A two-helix minibinder against a nucleoside-diphosphate kinase

The starting design is a 63-residue minibinder that lays two helices against a nucleoside-diphosphate kinase from an unclassified Candidatus Omnitrophota bacterium. All structures and outcomes here come from computation, and none has been measured.

Target: MKRSEAVLVIIKPDGIYKHLEGDIFNKFAAAGLQMVAVKVAKPSRALVEKHYKHIRTEPFFKGVVEYLLGKYHRNTGVVAVVYYGPGAIKRCRDIAGTTNPEDAKPHTIRAAFGRITTRGVYENVVHVSSDRKEAEHEIKLWFRPDDILVKLYPEKTGQPPKQRMWI

Starting design: SKKKEEKEAFEELIEAIRKALEVLERMNRYGAEDDGEELPKTKKAEKNVKKAFKKYREVAFNR

Folding the sequences together gives this model.
């Protein structure tokens, strides 16, 4: 039996460009997962490179970074969402389908809407955290504790400086 | 009913998100140059998303 856990889902620029955010939100809502954070963002290159730190040495790294930055989709932003509940990671990954959209099962988001470009980039619509360790890293990267409506991880209180913010 | 309220709040959240995405798209298209500060339109869009999300959470999960 799985304890409750958090997962980061990002609706990527191809999903936004195709206006799929509503359909995607509906699929995750139907799974009964609790949404505990959401924001619209235009991420910096630095943030995206940290998000993908585990593939930094791979030949496809630059293409994956530029994809999430929206370079291939009119520099559109993304939607970042945190879902929470028992088995949330596997449940969201099953809804999303396999990373390669050509291998994804027919009922999944990636099978329905994903593609591989002529440059070999997987435009696979959504990001879903792969496991709890990656989910914690990614959620802390994309959100601050004040943005999340449940306590997920240890926190401390600091003095907030005036700073630049995304929507 | 509660389910109708929840559905309406969810739709309002999705719409606020869509509007925020449109604001970001226009900034990128026209090259917004606010060096350390968000444009007033982006701050308003962020506030609207937060407001809609808070309302959705209250209706759907209450308390």
């Amino acid at each position: 039996m799985k304890r409750s856990e958090a997962v980061l889902v990002i609706i990527k620029p191809d999903g936004i460009y195709k206006h799929l955010e509503g359909d995607i939100f509906n699929k995750f809502a139907a799974a009964g997962l609790q949404m505990v954070a959401v924001k619209v963002a235009k991420p910096s290159r630095a943030l995206v490179e940290k998000h993908y730190k585990h593939i930094r040495t791979e030949p496809f790294f630059k293409g994956v970074v530029e994809y999430l930055l929206g370079k291939y989709h009119r520099n559109t932003g993304v939607v970042a969402v945190v879902y929470y509940g028992p088995g949330a990671i596997k449940r969201c990954r099953d809804i999303a389908g396999t990373t390669n959209p050509e291998d994804a099962k027919p009922h999944t988001i990636r099978a329905a809407f994903g593609r591989i470009t002529t440059r070999g980039v997987y435009e696979n619509v959504v990001h879903v955290s792969s496991d709890r360790k990656e989910a914690e890293h990614e959620i802390k990267l994309w959100f601050r504790p004040d943005d999340i409506l449940v306590k997920l991880y240890p926190e401390k209180t600091g003095q907030p400086p005036k700073q630049r913010m995304w929507i | 009913s509660k389910k109708k309220e929840e559905k309406e709040a969810f739709e309002e959240l999705i719409e606020a998100i869509r509007k925020a995405l449109e604001v970001l798209e226009r900034m990128n298209r026209y090259g917004a140059e606010d060096d350390g500060e968000e444009l007033p339109k982006t701050k308003k869009a962020e506030k609207n998303v937060k407001k809609a999300f808070k309302k959705y959470r209250e209706v759907a999960f209450n308390r």

The binder's first helix sets Phe10, Ile14, Ile17, Leu21 and Leu24 along a largely hydrophobic target surface running from Phe25 past Val40. Its Arg18 forms a salt bridge with target Glu21. From the second helix, Phe53 covers the target strand from Met35 to Val38, while Arg57 and Phe61 meet target Gln34. Each variant mutates the binder and is compared with the baseline, the best design so far.

The first variant, bearing Leu13 to His, Asn28 to Leu and Tyr56 to Phe, is predicted to engage the target far less tightly than the baseline. It finds no reliable pose, so there are no new contacts to read. Leu13 and Tyr56 both lie against target Met35, and a polar histidine may suit that greasy neighbour poorly. Leucine also cannot make Asn28's side-chain hydrogen bond to the backbone of target Asn75.

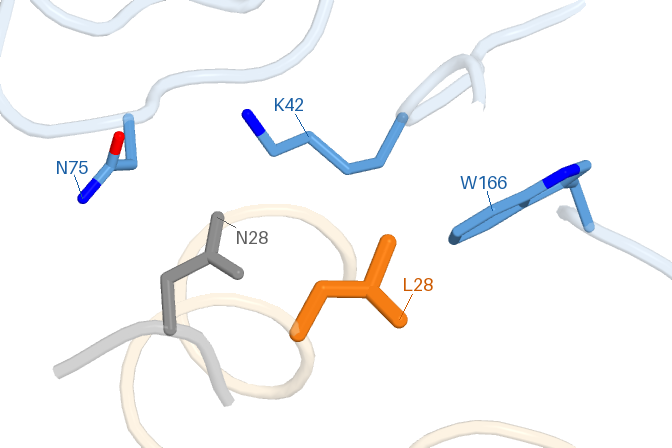
Asn28 to Leu, overlaid on the baseline pose near target Lys42, Asn75 and Trp166, with the old side chain gray, the new one orange and target residues blue. The close-ups each come from a single predicted structure, whose polar contacts are dashed; some don't hold up in repeat predictions, and the text doesn't count them.

With Leu24 to Glu, Glu46 to Lys and Phe61 to Leu in place, predicted binding stays about level. Leu24 rests on target Val40, Ala41 and Lys42, whereas glutamate only grazes that stretch. Leu61 keeps little of the contact with target Gln34, and Lys46 just brushes target Val40. The contacts at 24 and 61 seem dispensable here.

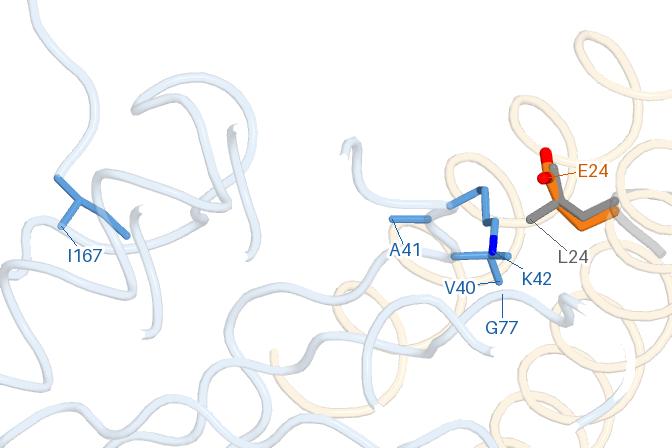
Leu24 to Glu beside target Val40, Ala41 and Lys42.

Mutating Leu21 to Trp, Leu24 to Ile and Gly36 to Ala greatly weakens modelled binding, leaving no dependable pose. Leu21 nestles among target Ile16, Val40, Gly77 and Val79, where an indole may simply be too big, though the other mutations could contribute.

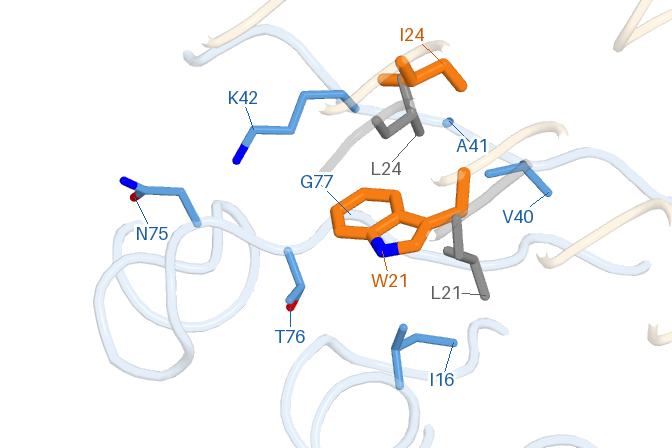
Leu21 to Trp and Leu24 to Ile, with target Ile16, Val40, Lys42 and Gly77.

The binder is next altered by Leu21 to Met, Lys43 to Met and Arg57 to Leu, and its predicted grip loosens sharply. Met21 stays in the pocket but trades target Val79 for Val78. Leu57 keeps target Leu149 but gives up arginine's hydrogen bonds to Gln34 and the Met35 backbone. Either loss could matter, and a new hydrogen bond from binder Glu25 to target Thr76 does not compensate.

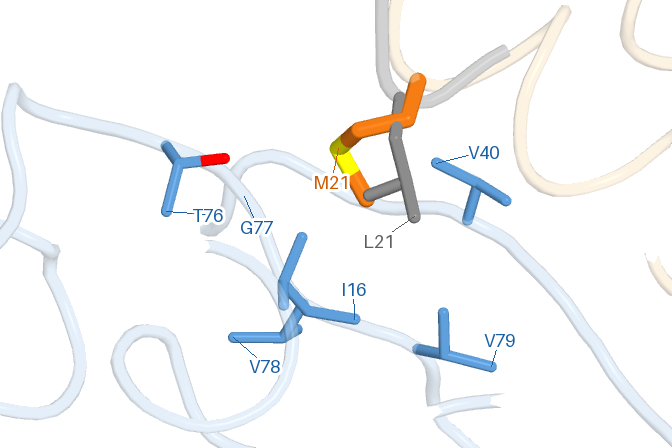
Leu21 to Met among target Ile16, Val40, Val78 and Val79.

The variant bearing Phe10 to Tyr, Gly36 to Tyr and Glu37 to Asp is expected to bind about as tightly as the baseline. Tyr10 keeps a ring against target Phe25 and adds hydrogen bonds to the backbone of Phe25 and Asn26, with no evident net gain. The other two positions make no lasting contact.

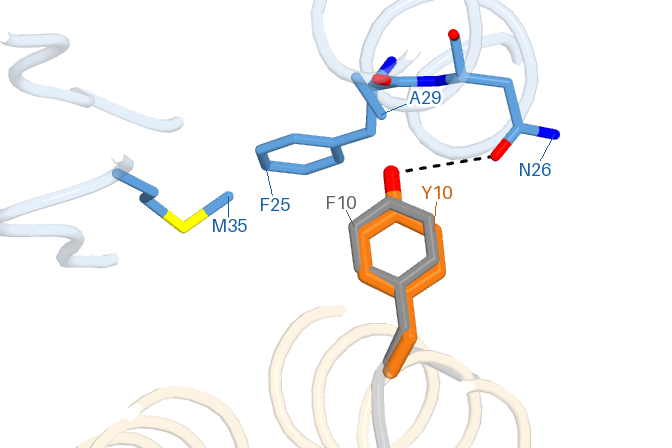
Phe10 to Tyr beside target Phe25, Asn26 and Ala29.

With Phe10 to Met, Ile17 to Phe and Ala20 to Phe, computed binding falls steeply. Met10 only skims the surface around target Phe25 that the ring covered. Both new phenylalanines touch target Val40, but binder Leu21 loses target Val79 and Arg57 loses its hydrogen bond to target Gln34. The added bulk may be levering the helices out of place.

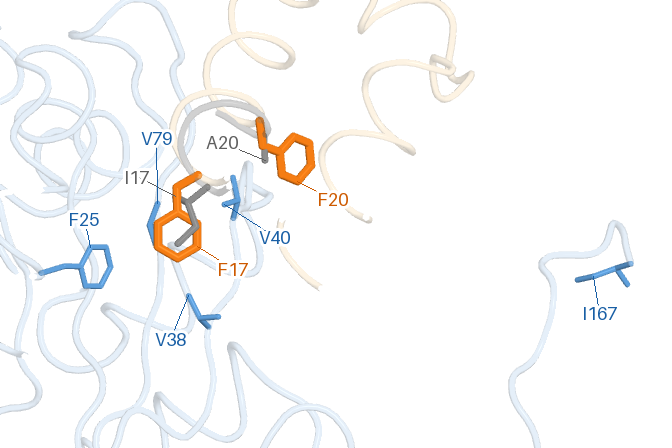
Ile17 to Phe and Ala20 to Phe, with target Phe25, Val38, Val40 and Val79.

Mutating Arg18 to Asn, Leu21 to Gln and Glu38 to Ile greatly weakens predicted binding, and the complex has no trustworthy pose. Asparagine cannot form the salt bridge to target Glu21, and glutamine would put an amide into the hydrophobic pocket by target Ile16. Both are plausible costs.

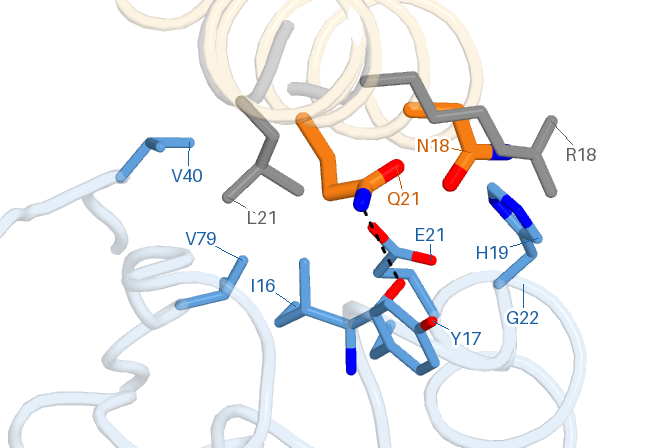
Leu21 to Gln and Arg18 to Asn near target Ile16, Glu21, Val40 and Val79.

The binder then takes Leu21 to Met, Ala45 to Leu and Phe61 to Thr, and its modelled grip loosens. Met21 again misses target Val79, Thr61 hardly reaches target Gln34, and binder Arg57 loses its hydrogen bond to that glutamine. Both methionine variants fall short, suggesting that the pocket prefers leucine's branched shape.

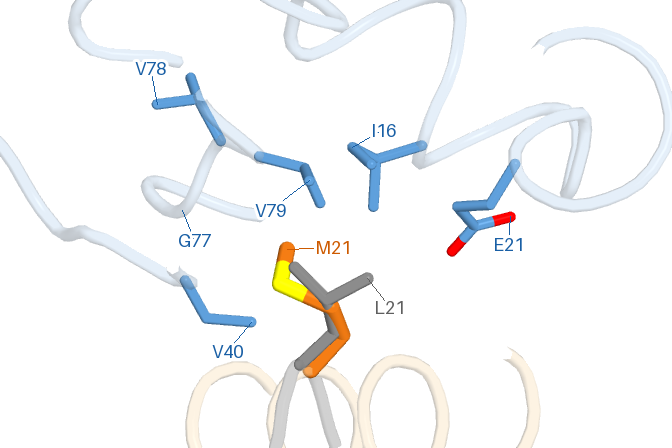
Leu21 to Met with target Ile16, Val40, Gly77 and Val79.

The variant bearing Asp35 to Ser, Phe53 to Trp and Phe61 to Ala is predicted to hold the target less tightly than the baseline. Trp53 still covers the target strand but loses Leu149, and Ala61 makes no steady contact. Binder Leu13 comes off target Met35, and Arg57's hydrogen bond to target Gln34 goes. A new salt bridge from binder Glu25 to target Arg74 does not make up for this apparently poorer seating.

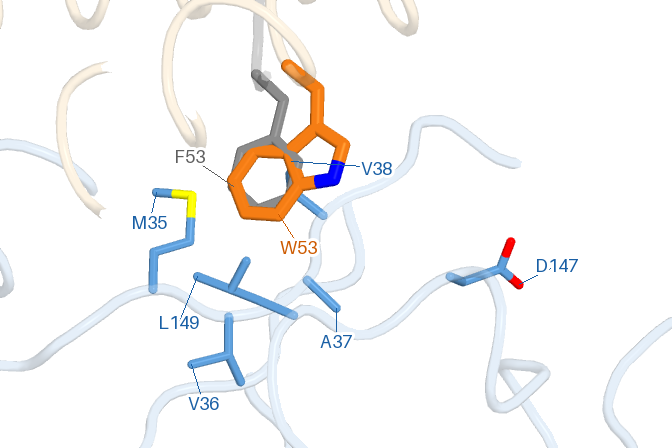
Phe53 to Trp over target Met35 through Val38, with Leu149 alongside.

With Ala20 to Glu, Asn28 to Leu and Phe61 to Tyr in place, predicted binding rises, and this becomes the baseline. Tyr61 keeps its ring on target Gln34 and gains a hydrogen bond to the Met35 backbone, an attractive explanation, though not an isolated one. Glu20 still lies on target Val40, and Leu28 stays on target Lys42 without the bond to Asn75. Leu28 was also in the first variant, so it probably did not cause that collapse alone.

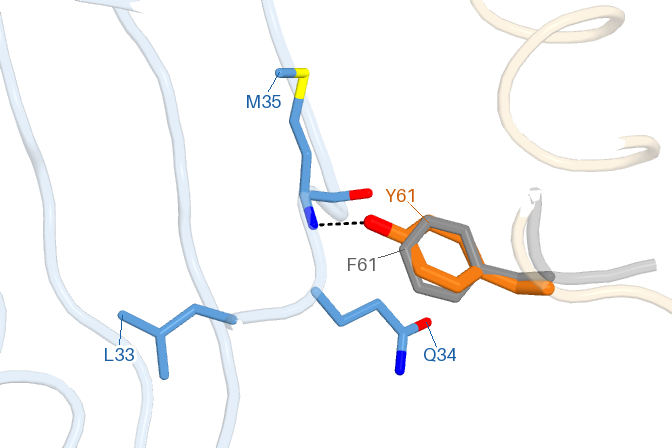
Phe61 to Tyr beside target Leu33, Gln34 and Met35.

Mutating Leu13 to Met, Phe53 to Tyr and Tyr56 to Leu greatly weakens computed binding, with no convincing pose. All three positions face target Met35, so that patch is reshaped at once. A hydroxyl at 53 might also be buried without a partner.

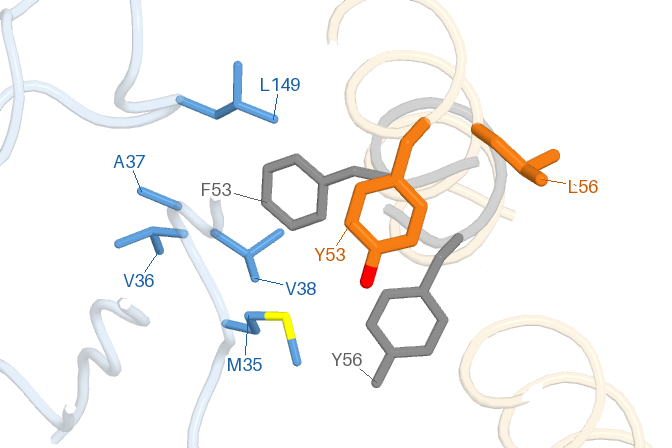
Phe53 to Tyr and Tyr56 to Leu, overlaid on the baseline pose near target Met35, Val38 and Leu149.

The binder is altered by Arg18 to Lys, Ala32 to Glu and Arg57 to Tyr, and its expected grip stays much as it was. Lys18 touches target Glu21 without the salt bridge. Tyr57 keeps the hydrogen bond to target Gln34 and the contact with Leu149, trading the Met35 backbone bond for contact with Val36. Position 57 apparently needs no charge. These mutations are not kept.

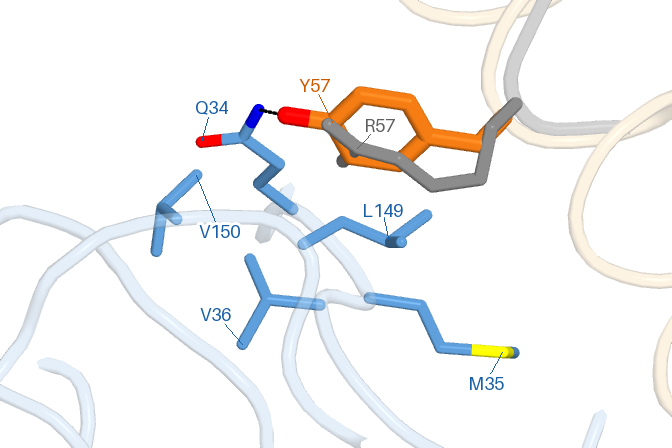
Arg57 to Tyr among target Gln34, Val36 and Leu149.

The variant bearing Phe10 to His, Pro40 to Gln and Arg57 to Phe is predicted to engage the target more tightly, and becomes the baseline. His10 keeps a ring on target Phe25 and hydrogen bonds to Asn26. Phe57 gives up arginine's hydrogen bonds but settles against target Val36, Leu149 and Val150, a natural setting for a nonpolar ring. Gln40 makes no steady contact, though replacing a proline could help the helix. The credit cannot be divided.

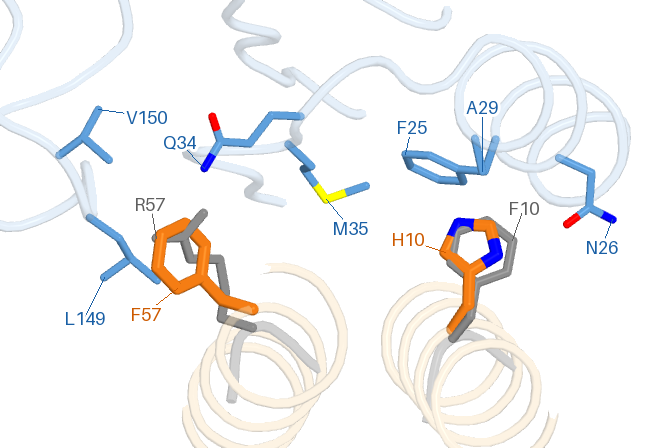
Arg57 to Phe and Phe10 to His, with target Phe25, Asn26, Leu149 and Val150.

With His10 to Thr, Phe53 to Val and Tyr61 to His, modelled binding falls. Thr10 leaves target Phe25 and scarcely meets Asn26. Val53 reaches only target Ala37 and Val38. His61 hydrogen bonds to target Gln34, but loses the bonds that tyrosine makes in this baseline to the Leu33 and Met35 backbone. Each side chain is smaller, and the lost coverage probably explains the drop.

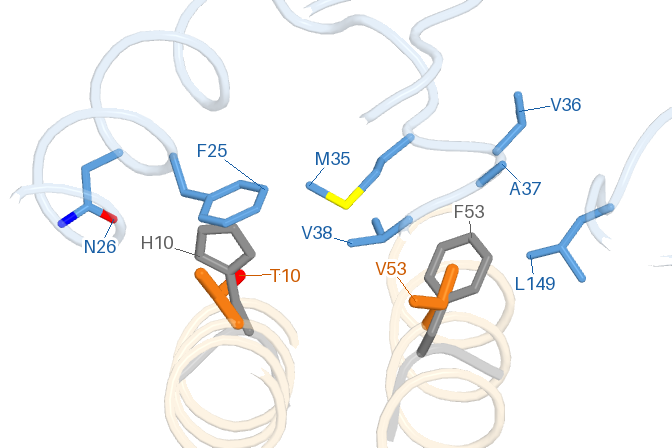
Phe53 to Val and His10 to Thr, with target Phe25, Asn26, Met35 and Val38.

Mutating Glu15 to Gln, Met27 to Val and Glu58 to Lys leaves predicted binding essentially as it is. None of these positions holds a contact with the target before or after.

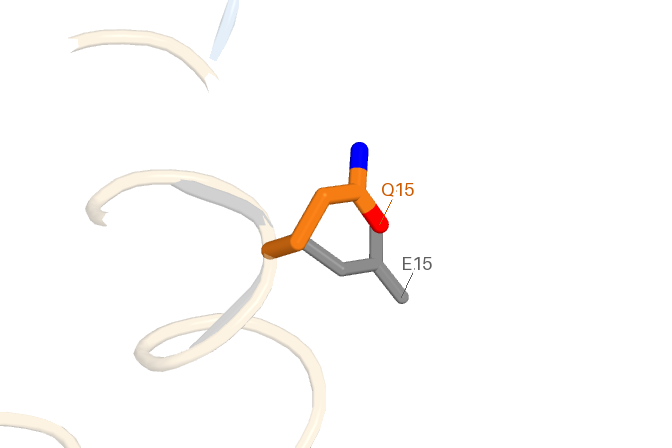
Glu15 to Gln, with no target residue close enough to be drawn.

The binder is altered by Arg29 to Leu, Phe57 to Tyr and Tyr61 to Leu, and its computed grip is about the same. Position 29 stays clear of the target, Tyr57 retains only target Leu149, and Leu61 loses the backbone hydrogen bonds. The contacts do not explain why this costs so little, which cautions against calling Tyr61 essential. The baseline stands.

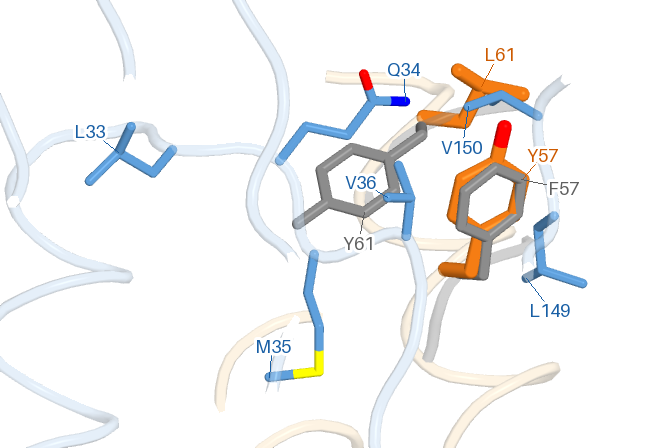
Phe57 to Tyr and Tyr61 to Leu near target Gln34, Met35, Leu149 and Val150.

The variant bearing Ile17 to Tyr, Leu24 to Gln and Leu28 to Phe is expected to bind far less tightly than the baseline, and has no settled pose. Ile17 sits against target Phe25, and both leucines against target Lys42. Since glutamate was tolerated at 24 and phenylalanine at 17 accompanied another large drop, crowding at 17 is the leading suspect.

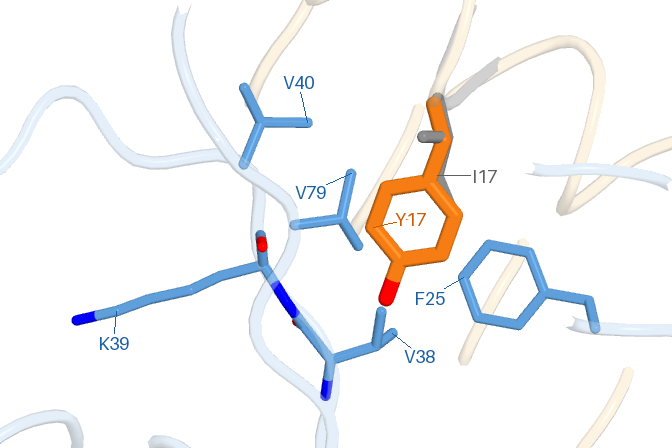
Ile17 to Tyr, overlaid on the baseline pose near target Phe25, Val38, Val40 and Val79.

The best design overall carries Phe10 to His, Ala20 to Glu, Asn28 to Leu, Pro40 to Gln, Arg57 to Phe and Phe61 to Tyr. It is predicted to bind far better than the start, with a confidently modelled interface.

Final design: SKKKEEKEAHEELIEAIRKELEVLERMLRYGAEDDGEELQKTKKAEKNVKKAFKKYFEVAYNR

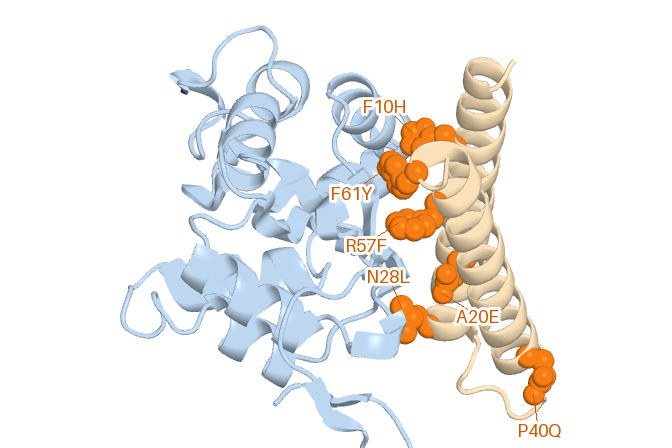
The final complex, with the target pale blue, the binder pale orange and side chains that differ from the start as orange spheres.

For this target, the predictions favor a closely fitted hydrophobic core, although mutations always came in groups and single preferences remain inferences. The binder is best served by Leu21 against target Ile16, Val40 and Val79, Ile14 and Ile17 against target Phe25, and Phe53 across the target strand from Met35 to Val38. Every variant that changed 17, 21 or 53 did worse, as did both that changed Leu13 and Tyr56 together beside target Met35.

Around that core, the predictions favor rings: histidine at 10 by target Phe25 and Asn26, phenylalanine at 57 by target Leu149 and Val150, and tyrosine at 61 along the target backbone, though leucine is tolerated there. A long basic residue suits position 18, opposite target Glu21, and positions 20 and 24 can take glutamate. What the predictions argue against is aromatic bulk at 17 or 21, a polar side chain at 21, a larger or smaller one at 53, and removing the ring at 10.